This site on the ribosomal subunit interface protein of Candidatus Woesebacteria posed a problem of mixed charge. A binder had to meet a cluster of lysines and arginines, a run of glutamates on a strand and a helix, and an exposed phenylalanine, all with one surface. The structures and changes in binding described here were computed, not measured.

Target sequence: MKIDIKTKDLEITEYIQKLVQKKLVSKIDRVTKNLTDDEKKATLRLKKRSRWGFRVNLSMWLPGKHHIFSEEIHKDLQSALVNLREEVISQIKEYKEKHNK

Starting antibody Fv: VH: EVQLQESGPSLVKPSQTLSLTCSVTGDSFIGGFWSWIRKFPGNKLEYMGYIALRGTTYYHPSLKSRISITRDTSKNQYYLQLNSVTTEDTATYYCASGADDVWGAGTTVTVSS VL: DIVLTQSPATLSVTPGDSVSLSCRASQSIGDELHWYQQKSHESPRLLIKYATELESGIPSRFSGSGSGTDFTLSINSVETEDFGMYFCQQAYLHPRTFGGGTKLEIK

Predicted starting complex, target first:
């Protein structure tokens, strides 16, 4: 997939890029193998919250002008990304079911 | 296109429960968060909360004790319940999609005895 | 809660004028500021997301600038269809909050 990573109060490090690839991108790619990278473009926004924890959100477009959006807040970034992944995969599965009926 | 349509009563008595339905129709899929937002007389907007596809909710802290947002994905419907309403809950109520980029037309609810 | 203060409350202009609408946040919100337009009897319409990103289908005469606490929506050469209410929204912290609005009206 094509993913644009944007951050606030958090540096994009090699660790962050690898974490996003491992915990989010690779799993989404597995459930979207029938789509080219141009057909699954996303923006991932990562923010370290001033008081506590992390907010992550994903905006993703699928063919036919279908939009997937999810947001998660968690005290640690890895857990926020895992929760975000599970919500996104659930939306992808619902999208597939509605378009295969 | 995707259309959102709010429905429910236009008049509710104080102390009762306000119940609204958001119906989602159209050819395109929009998944993710489904939000409820209200606009008070005088144009003040308040973000009330959202529900995610997997059922996770967020509620505005001032409403947390009396708000409920639920859904029925088989009907493409999202629901707002606001318990123990007062005249201060008089507003136009909107539902909105995930990133607040598609809004319904709004439904005006008056709380009056 | 993060308070957004919009100014002016009302802005009276002649079509063709260029205008700027201000939104100020009570604390730094980075670029997490969105702009909406609401005309009479219409739903709110997203114009600008993340302070500067023009939403698809919005005319290029609209632009956004700023970061941190001070944000501006600019309209270059106002058209008659631009009159109405303009709201800013922050998505930096929950609850998401809105400004009080600026009414753009014909002079």
């Amino acid at each position: 997939m094509k993913i644009d990573i944007k951050t606030k109060d958090l540096e994009i490090t090699e660790y962050i890029q690898k974490l996003v690839q491992k915990k989010l991108v690779s799993k989404i790619d597995r459930v979207t193998k029938n789509l080219t990278d141009d057909e699954k473009k996303a923006t991932l926004r990562l923010k370290k919250r001033s008081r506590w924890g992390f907010r992550v959100n994903l905006s993703m477009w699928l063919p036919g002008k279908h939009h997937i959006f999810s947001e998660e807040i968690h005290k640690d970034l890895q857990s926020a990304l895992v929760n975000l992944r599970e919500e996104v995969i659930s939306q992808i599965k619902e999208y597939k079911e509605k378009h295969n009926k | 296109e995707v259309q959102l349509q709010e429905s429910g009563p236009s008049l509710v008595k104080p102390s009762q429960t306000l119940s609204l339905t958001c119906s989602v129709t159209g050819d395109s899929f929009i998944g993710g968060f489904w939000s409820w937002i209200r606009k008070f007389p005088g144009n003040k907007l308040e973000y009330m909360g959202y529900i995610a596809l997997r059922g996770t909710t967020y509620y505005h802290p001032s409403l947390k004790s009396r708000i409920s947002i639920t859904r029925d994905t088989s009907k493409n419907q999202y629901y707002l319940q606001l318990n123990s309403v007062t005249t201060e809950d008089t507003a136009t109520y909107y539902c909105a999609s995930g990133a607040d980029d598609v809004w319904g037309a709004g439904t005006t609810v008056t709380v009056s005895s | 809660d993060i308070v957004l203060t919009q100014s002016p409350a009302t802005l009276s202009v002649t079509p063709g004028d260029s205008v700027s609408l201000s939104c100020r946040a009570s604390q730094s919100i980075g670029d997490e500021l969105h702009w909406y337009q609401q005309k009479s009897h219409e739903s709110p319409r997203l114009l600008i997301k993340y302070a500067t990103e023009l939403e698809s289908g919005i005319p290029s005469r609209f632009s956004g600038s700023g970061s941190g606490t001070d944000f501006t929506l600019s309209i270059n050469s106002v058209e008659t269809e631009d009159f109405g209410m303009y709201f800013c929204q922050q998505a930096y912290l929950h609850p998401r909050t809105f400004g009080g609005g600026t009414k753009l009206e014909i002079k």

Numbering is sequential along each chain, and antibody residues are labelled heavy or light. At the start, heavy Leu53 and Arg54 lay along the target helix around Glu87, while heavy Phe33 and Ala99 covered target Phe69. The light chain faced the basic side, pairing its Glu32 with target Arg55. Each candidate was built on, and compared with, the best design so far, called the reference.

## Candidate 1

Heavy L53H and A99K together seemed favorable to predicted binding. In CDR-H2, heavy His53 kept the leucine's packing against target Ser90, Gln91 and Glu94, and added a hydrogen bond to Glu94 that a hydrocarbon side chain cannot make. Heavy Lys99 in CDR-H3 rested on target Phe69, as the alanine had. The new bond may have helped, though neither substitution was tested alone. Both were carried forward.

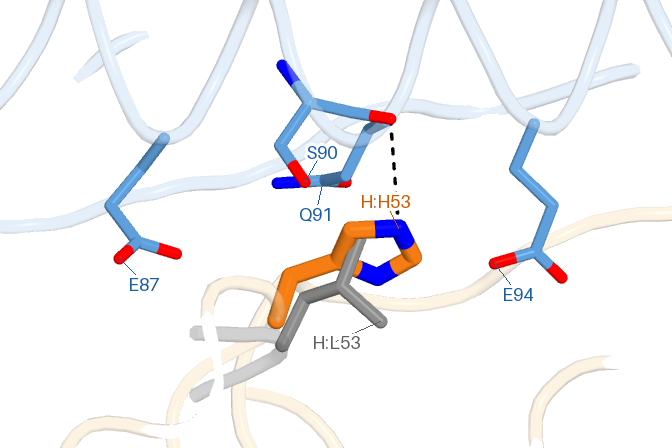
Heavy L53H, with the old side chain gray, the new one orange, and target Glu87, Ser90, Gln91 and Glu94 blue. Each close-up shows one of several predicted models, with close polar atoms joined by dashes; the text counts only contacts that most of the models share.

## Candidate 2

The computed outcome of heavy I30W was no real change in binding. This CDR-H1 isoleucine had only grazed target His67, and the tryptophan lay against target Lys98 instead. Leaning on a flexible lysine apparently earned little, and the reference stood.

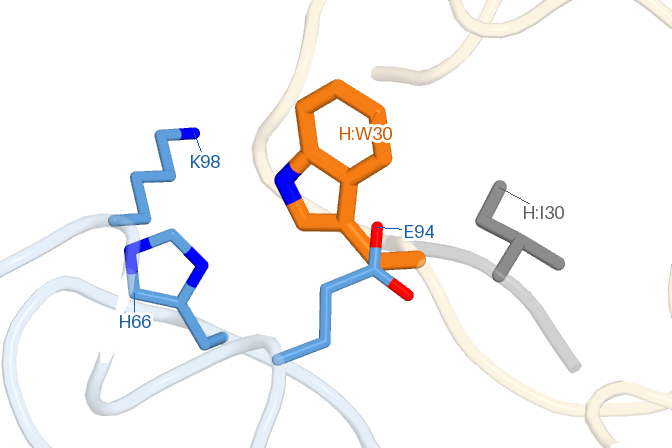
Heavy I30W with target His66, Glu94 and Lys98.

## Candidate 3

The variant with heavy I30V, heavy R54Q and light L93F was predicted to perform far worse than the reference. It could not be placed reliably on the target. Heavy Ile30 and light Leu93 had been marginal contacts, whereas heavy Arg54 had packed along the helix and formed a salt bridge with target Glu87. Losing that charge was the likeliest cause.

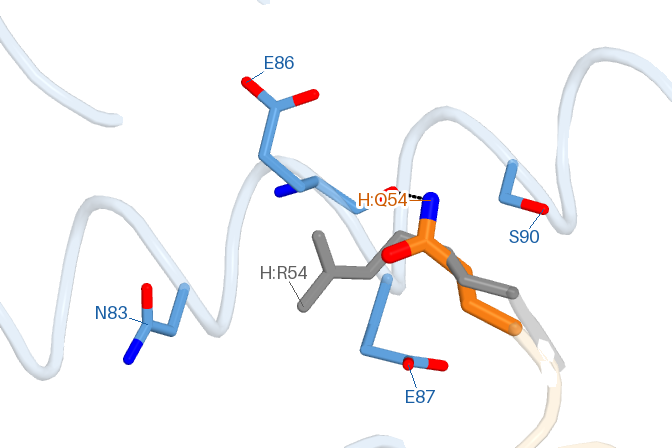
Heavy R54Q with target Asn83, Glu86, Glu87 and Ser90.

## Candidate 4

According to the model, heavy F29M, heavy R54S and light D31H sharply decreased binding, leaving no dependable pose. Heavy Phe29 had packed against target His66, Glu94 and Tyr95, and light Asp31 had paired with target Lys8 and Lys47. With heavy Arg54 also gone, both chains had given up a complementary charge, so the blame could not be apportioned.

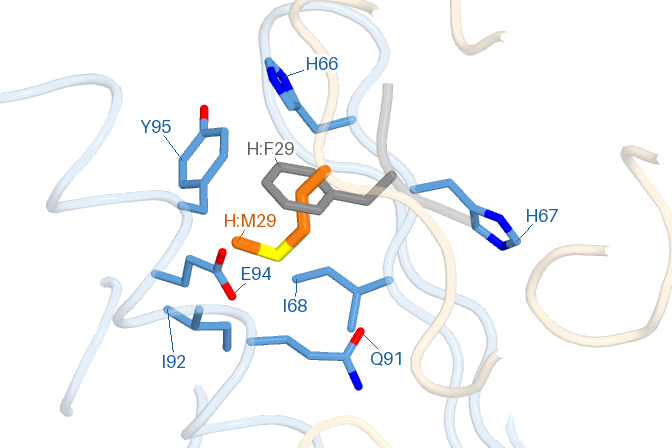
Heavy F29M with target residues including His66, Glu94 and Tyr95.

## Candidate 5

With heavy G32F, light Y92I and light L93Q in place, the binder matched the reference in predicted binding. Heavy Phe32 traded the glycine's backbone hydrogen bond to target Phe69 for packing along Phe69, Ser70 and Glu71. In CDR-L3, light Ile92 kept the backbone bond to target Arg49 but packed against target Trp52, as did light Gln93. The exchanges may have cancelled out, and none was kept.

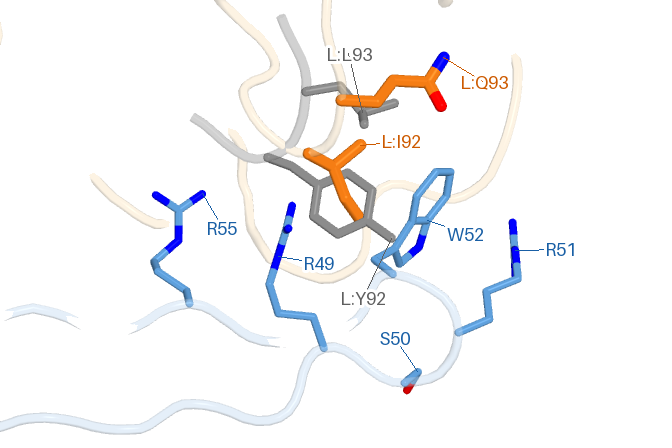
Light Y92I and L93Q with target Arg49, Ser50, Arg51, Trp52 and Arg55.

## Candidate 6

Heavy H53R with light E53R appeared strongly unfavorable to modelled binding, and no convincing complex emerged. Heavy His53 had fitted against the helix and bonded to target Glu94, where arginine may have been too long. Light Glu53 in CDR-L2 had only brushed target Arg45, but reversing its charge could have introduced repulsion.

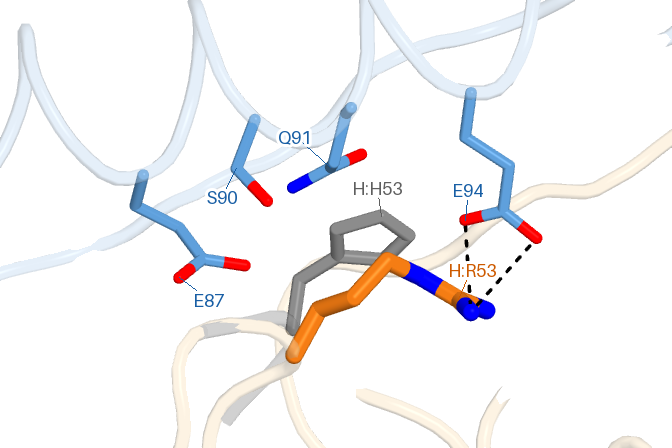
Heavy H53R with target Glu87, Ser90, Gln91 and Glu94.

## Candidate 7

The predicted outcome of heavy F29L with light G30I was a large loss of binding, with the pose left uncertain. Leucine may have been a poor substitute for the flat ring against target His66 and Tyr95. Equally, light Gly30 had sat at the edge of target Ser50, where a branched side chain could have crowded or strained CDR-L1.

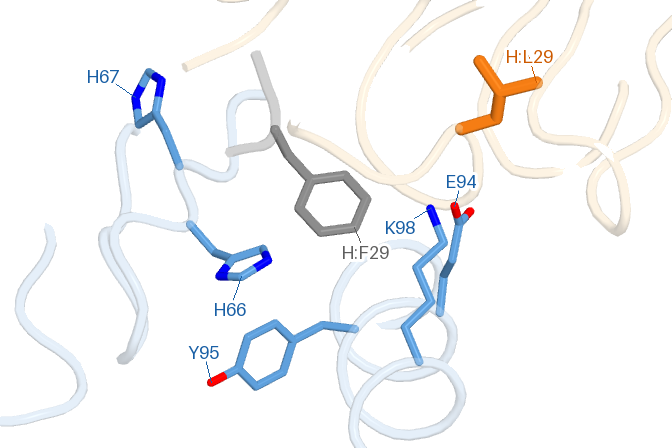
Heavy F29L with target His66, His67, Glu94, Tyr95 and Lys98.

## Candidate 8

Against the target, the variant carrying heavy F33W, light E32L and light Y92I was computed to fare far worse than the reference. It had no trustworthy pose. Light Glu32 had formed salt bridges with target Lys47, Arg49 and Arg55, which leucine cannot do. That was the main suspect, since light Y92I had been tolerated in candidate 5, although enlarging heavy Phe33, by then barely in contact with target Phe69, might also have hurt.

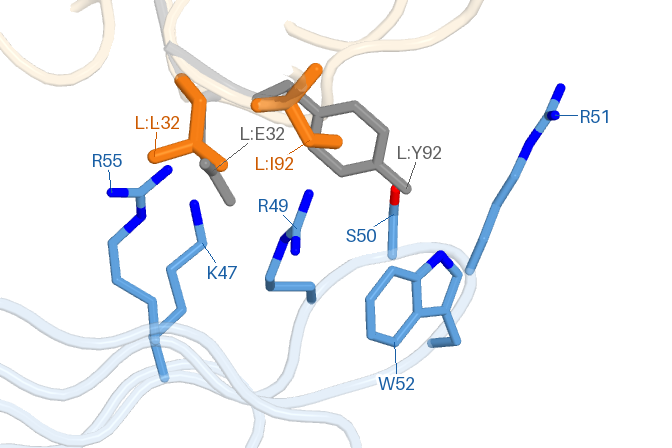
Light Y92I and E32L with target residues including Lys47, Arg49 and Arg55.

## Candidate 9

In the model, heavy I30Y left binding essentially unaffected. The tyrosine packed against target His67, which the isoleucine had scarcely reached, and heavy Gly31 and Gly32 regained backbone hydrogen bonds to target His67 and Gln91. As with tryptophan, an aromatic ring here seemed insufficient by itself, and it was not kept.

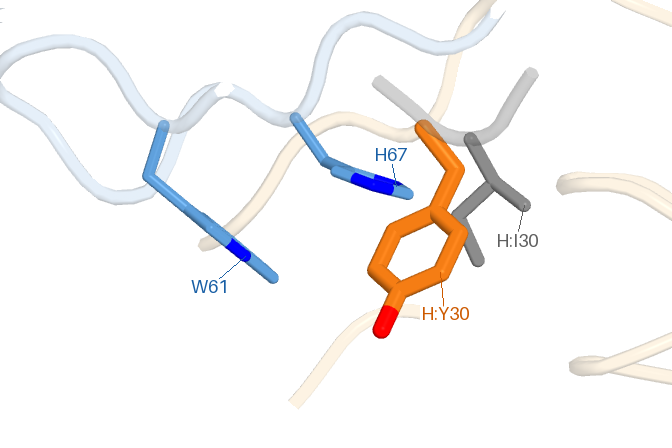
Heavy I30Y with target Trp61 and His67.

## Candidate 10

With heavy H53F, light Y92F and light P95I installed, the binder was predicted to match the reference. Heavy Phe53 preserved the helix packing but lost the hydrogen bond to target Glu94, and the salt bridge from heavy Arg71 to that glutamate also went. Light Phe92 held on to target Arg49 and added packing against Arg51, while light position 95 made no steady contact before or after. Gains may have offset losses, and the reference was unchanged.

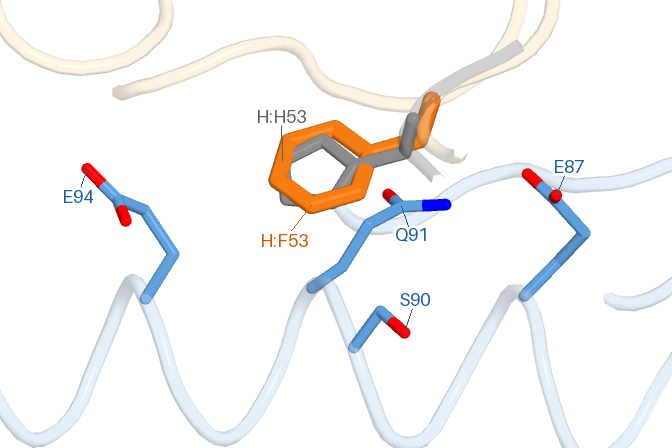
Heavy H53F with target Glu87, Ser90, Gln91 and Glu94.

## Candidate 11

Heavy R54K, heavy G98F and light S28P together seemed unfavorable to predicted binding, and their pose was unresolved. Lysine retained the charge facing target Glu87, but lacks arginine's flat, hydrogen-bonding guanidinium group. Heavy Gly98 had only skimmed target Phe69, and light Ser28 target Ser50 and Arg51. Still, replacing a glycine or introducing a proline can reshape a loop, so any of these substitutions could have been responsible.

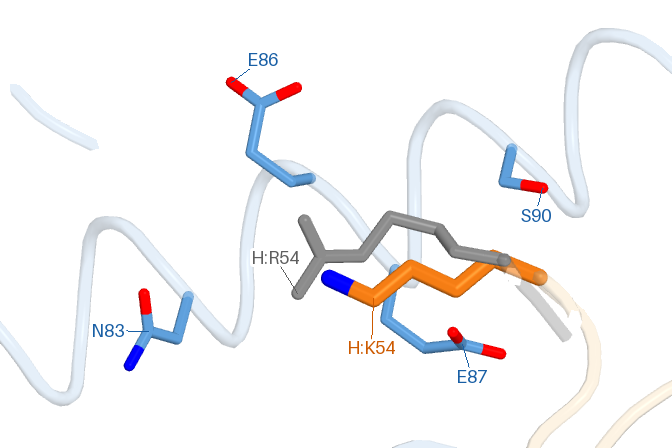
Heavy R54K with target Asn83, Glu86, Glu87 and Ser90.

## Candidate 12

For light E32W, E53Q and Y92W, the computed outcome was a severe loss of binding, without a credible pose. Light Glu53 had contributed little contact, and light Tyr92 had lain against target Arg49. Most plausibly, the tryptophan replacing light Glu32 left the basic cluster without its countercharge while adding considerable bulk.

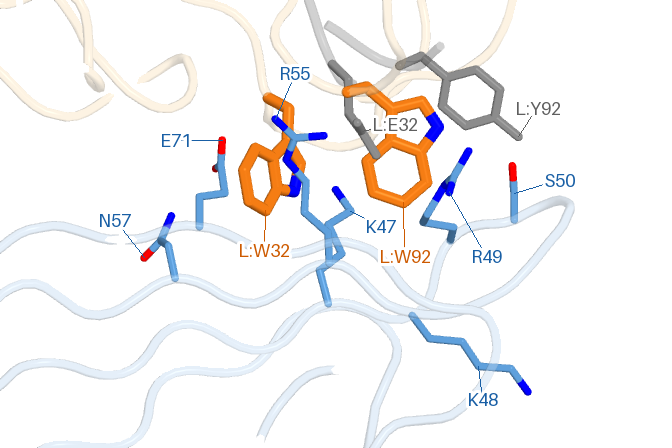
Light Y92W and E32W with target residues including Lys47, Arg49 and Arg55.

## Candidate 13

The light E32R variant performed far worse than the reference in the prediction. No reliable complex formed, and this time the position was isolated. A positive side chain had replaced the carboxylate shared by target Lys47, Arg49 and Arg55, presumably turning attraction into repulsion.

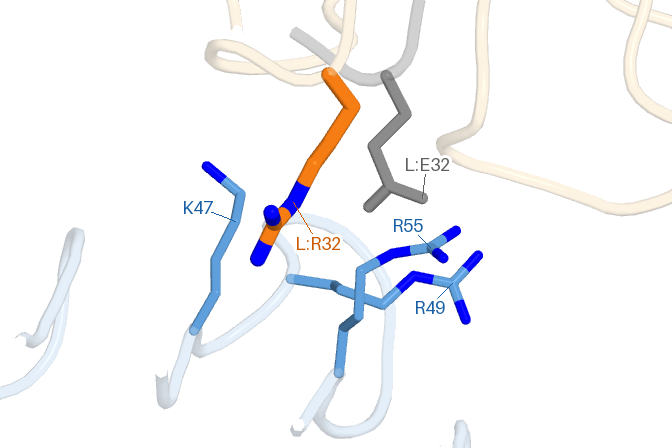
Light E32R with target Lys47, Arg49 and Arg55.

## Candidate 14

According to the model, heavy I30W, G31A and A52Y increased binding. Heavy Ala52 in CDR-H2 had hardly reached target Glu87, but tyrosine packed against target Glu72 and Glu87 and hydrogen-bonded to the backbone of Glu71. Heavy Arg54 also gained a salt bridge to target Glu72. Heavy Trp30 now covered target His67 and Phe69, while heavy Ala31 stayed peripheral.

Because heavy I30W alone had been neutral, the tyrosine was an attractive explanation, though the substitutions may have cooperated. All three entered the reference.

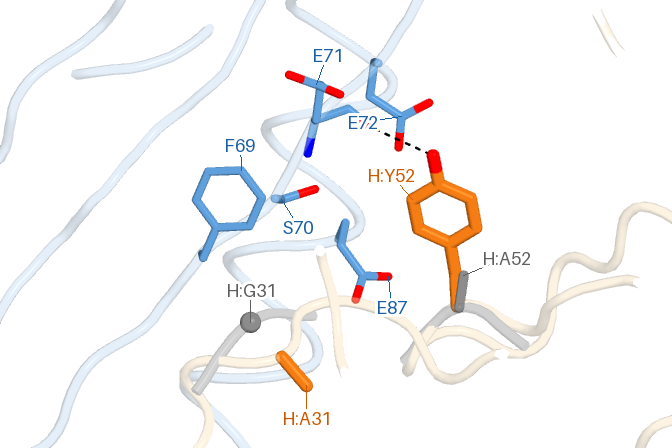
Heavy A52Y and G31A with target Phe69, Ser70, Glu71, Glu72 and Glu87.

## Candidate 15

With heavy G32N, light E32S and light A91Q in place, predicted binding fell far below the reference, and the binder could not be positioned with confidence. Heavy Gly32 and light Ala91 had made backbone hydrogen bonds to target Phe69 and Arg55 respectively, which larger side chains might have disturbed. The simpler reading was that serine could not replace the salt bridges of light Glu32.

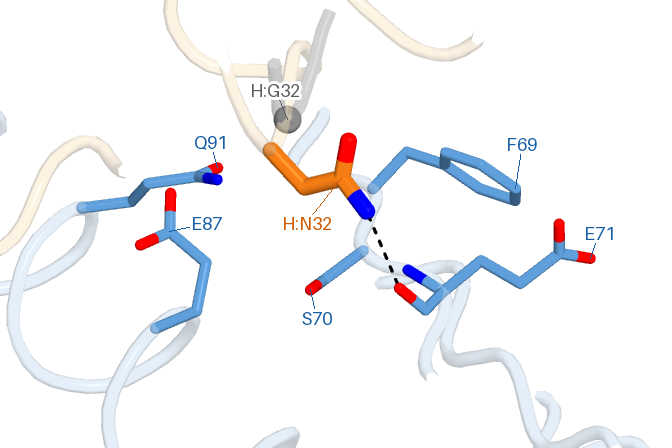
Heavy G32N with target Phe69, Ser70, Glu71, Glu87 and Gln91.

## Candidate 16

Heavy W30I and K99A, both returns to the starting residue, appeared unfavorable to computed binding. Heavy Ile30 gave up the ring's packing against target His67 and Phe69, whereas heavy Ala99 still touched Phe69. Light Ala91 also lost its backbone bond to target Arg55, which bonded to light Tyr50 instead. At least one of heavy Trp30 and Lys99 was apparently useful in this setting, and both stayed.

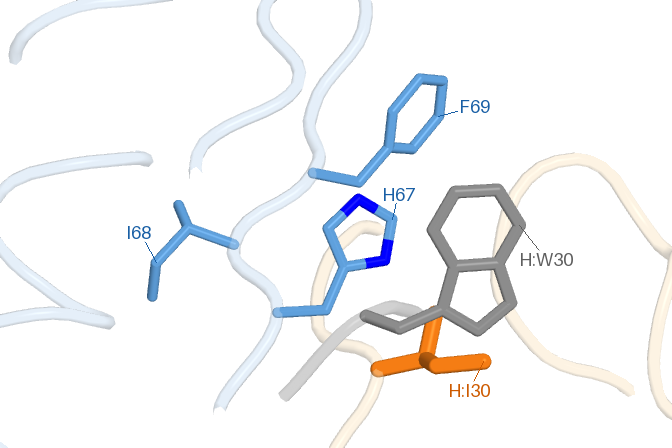
Heavy W30I with target His67, Ile68 and Phe69.

## Candidate 17

The predicted outcome of light P95I alone was a large gain in binding, and it was kept. Neither proline nor isoleucine made steady contact with the target, so direct contacts did not explain it. Elsewhere, light Tyr92 gained packing against target Arg51, the light Ser28 backbone bonded to that same arginine, and heavy Tyr52 bonded to target Glu72.

Removing the proline may have let CDR-L3 and its neighbors settle differently. In candidate 10, the accompanying substitutions or the earlier background may have masked such a benefit.

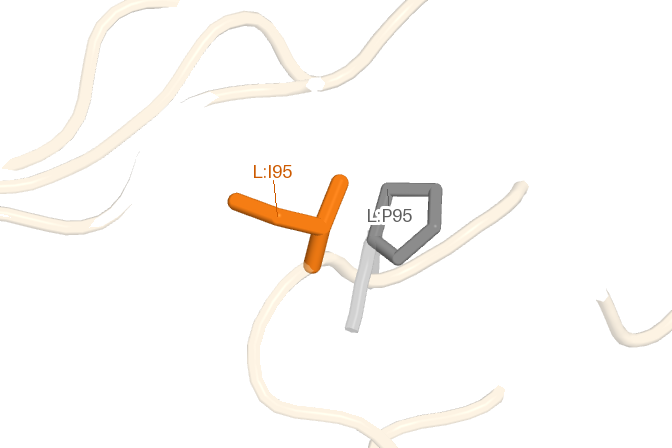
Light P95I, with no target residue close enough to be drawn.

## The resulting design

Candidate 17 was the best overall, with a confidently modelled interface and predicted binding far better than the start. It carried heavy I30W, G31A, A52Y, L53H and A99K, together with light P95I.

Final sequence: VH: EVQLQESGPSLVKPSQTLSLTCSVTGDSFWAGFWSWIRKFPGNKLEYMGYIYHRGTTYYHPSLKSRISITRDTSKNQYYLQLNSVTTEDTATYYCASGKDDVWGAGTTVTVSS VL: DIVLTQSPATLSVTPGDSVSLSCRASQSIGDELHWYQQKSHESPRLLIKYATELESGIPSRFSGSGSGTDFTLSINSVETEDFGMYFCQQAYLHIRTFGGGTKLEIK

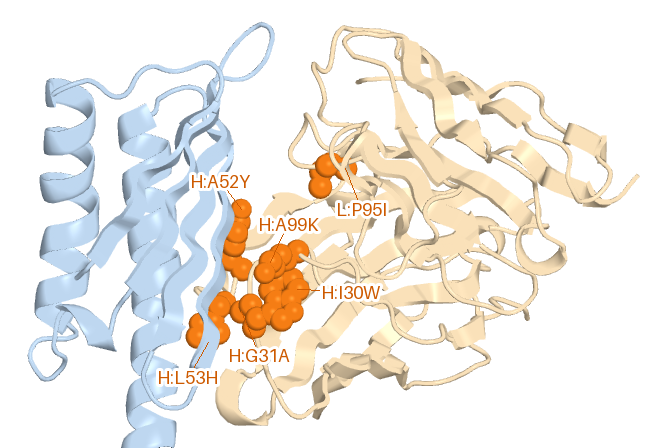
The whole final complex, with the target pale blue, the binder pale orange and side chains that differ from the start as orange spheres.

## What the predictions favored

The clearest preference was for an acid at light position 32, facing target Lys47, Arg49 and Arg55. Every candidate lacking that glutamate fared far worse, although only arginine was tested alone. Light Asp31 supported it by pairing with target Lys8 and Lys47. Light position 92, bonded to target Arg49 through its backbone, seemed more tolerant, and light position 95 favored isoleucine over proline in the final background.

On the acidic side, the predictions favored side chains that both packed and donated hydrogen bonds: heavy Tyr52 against target Glu72, heavy His53 against target Ser90 and Glu94, and heavy Arg54 bridging target Glu72 and Glu87. Near target Phe69, they favored keeping heavy Trp30 and Lys99, though extra aromatic contact alone brought no gain.

Above all, they argued against neutralizing or reversing light Glu32. On the weaker evidence of combined substitutions, they also argued against replacing heavy Arg54 or Phe29, and against putting arginine at position 53 of both chains.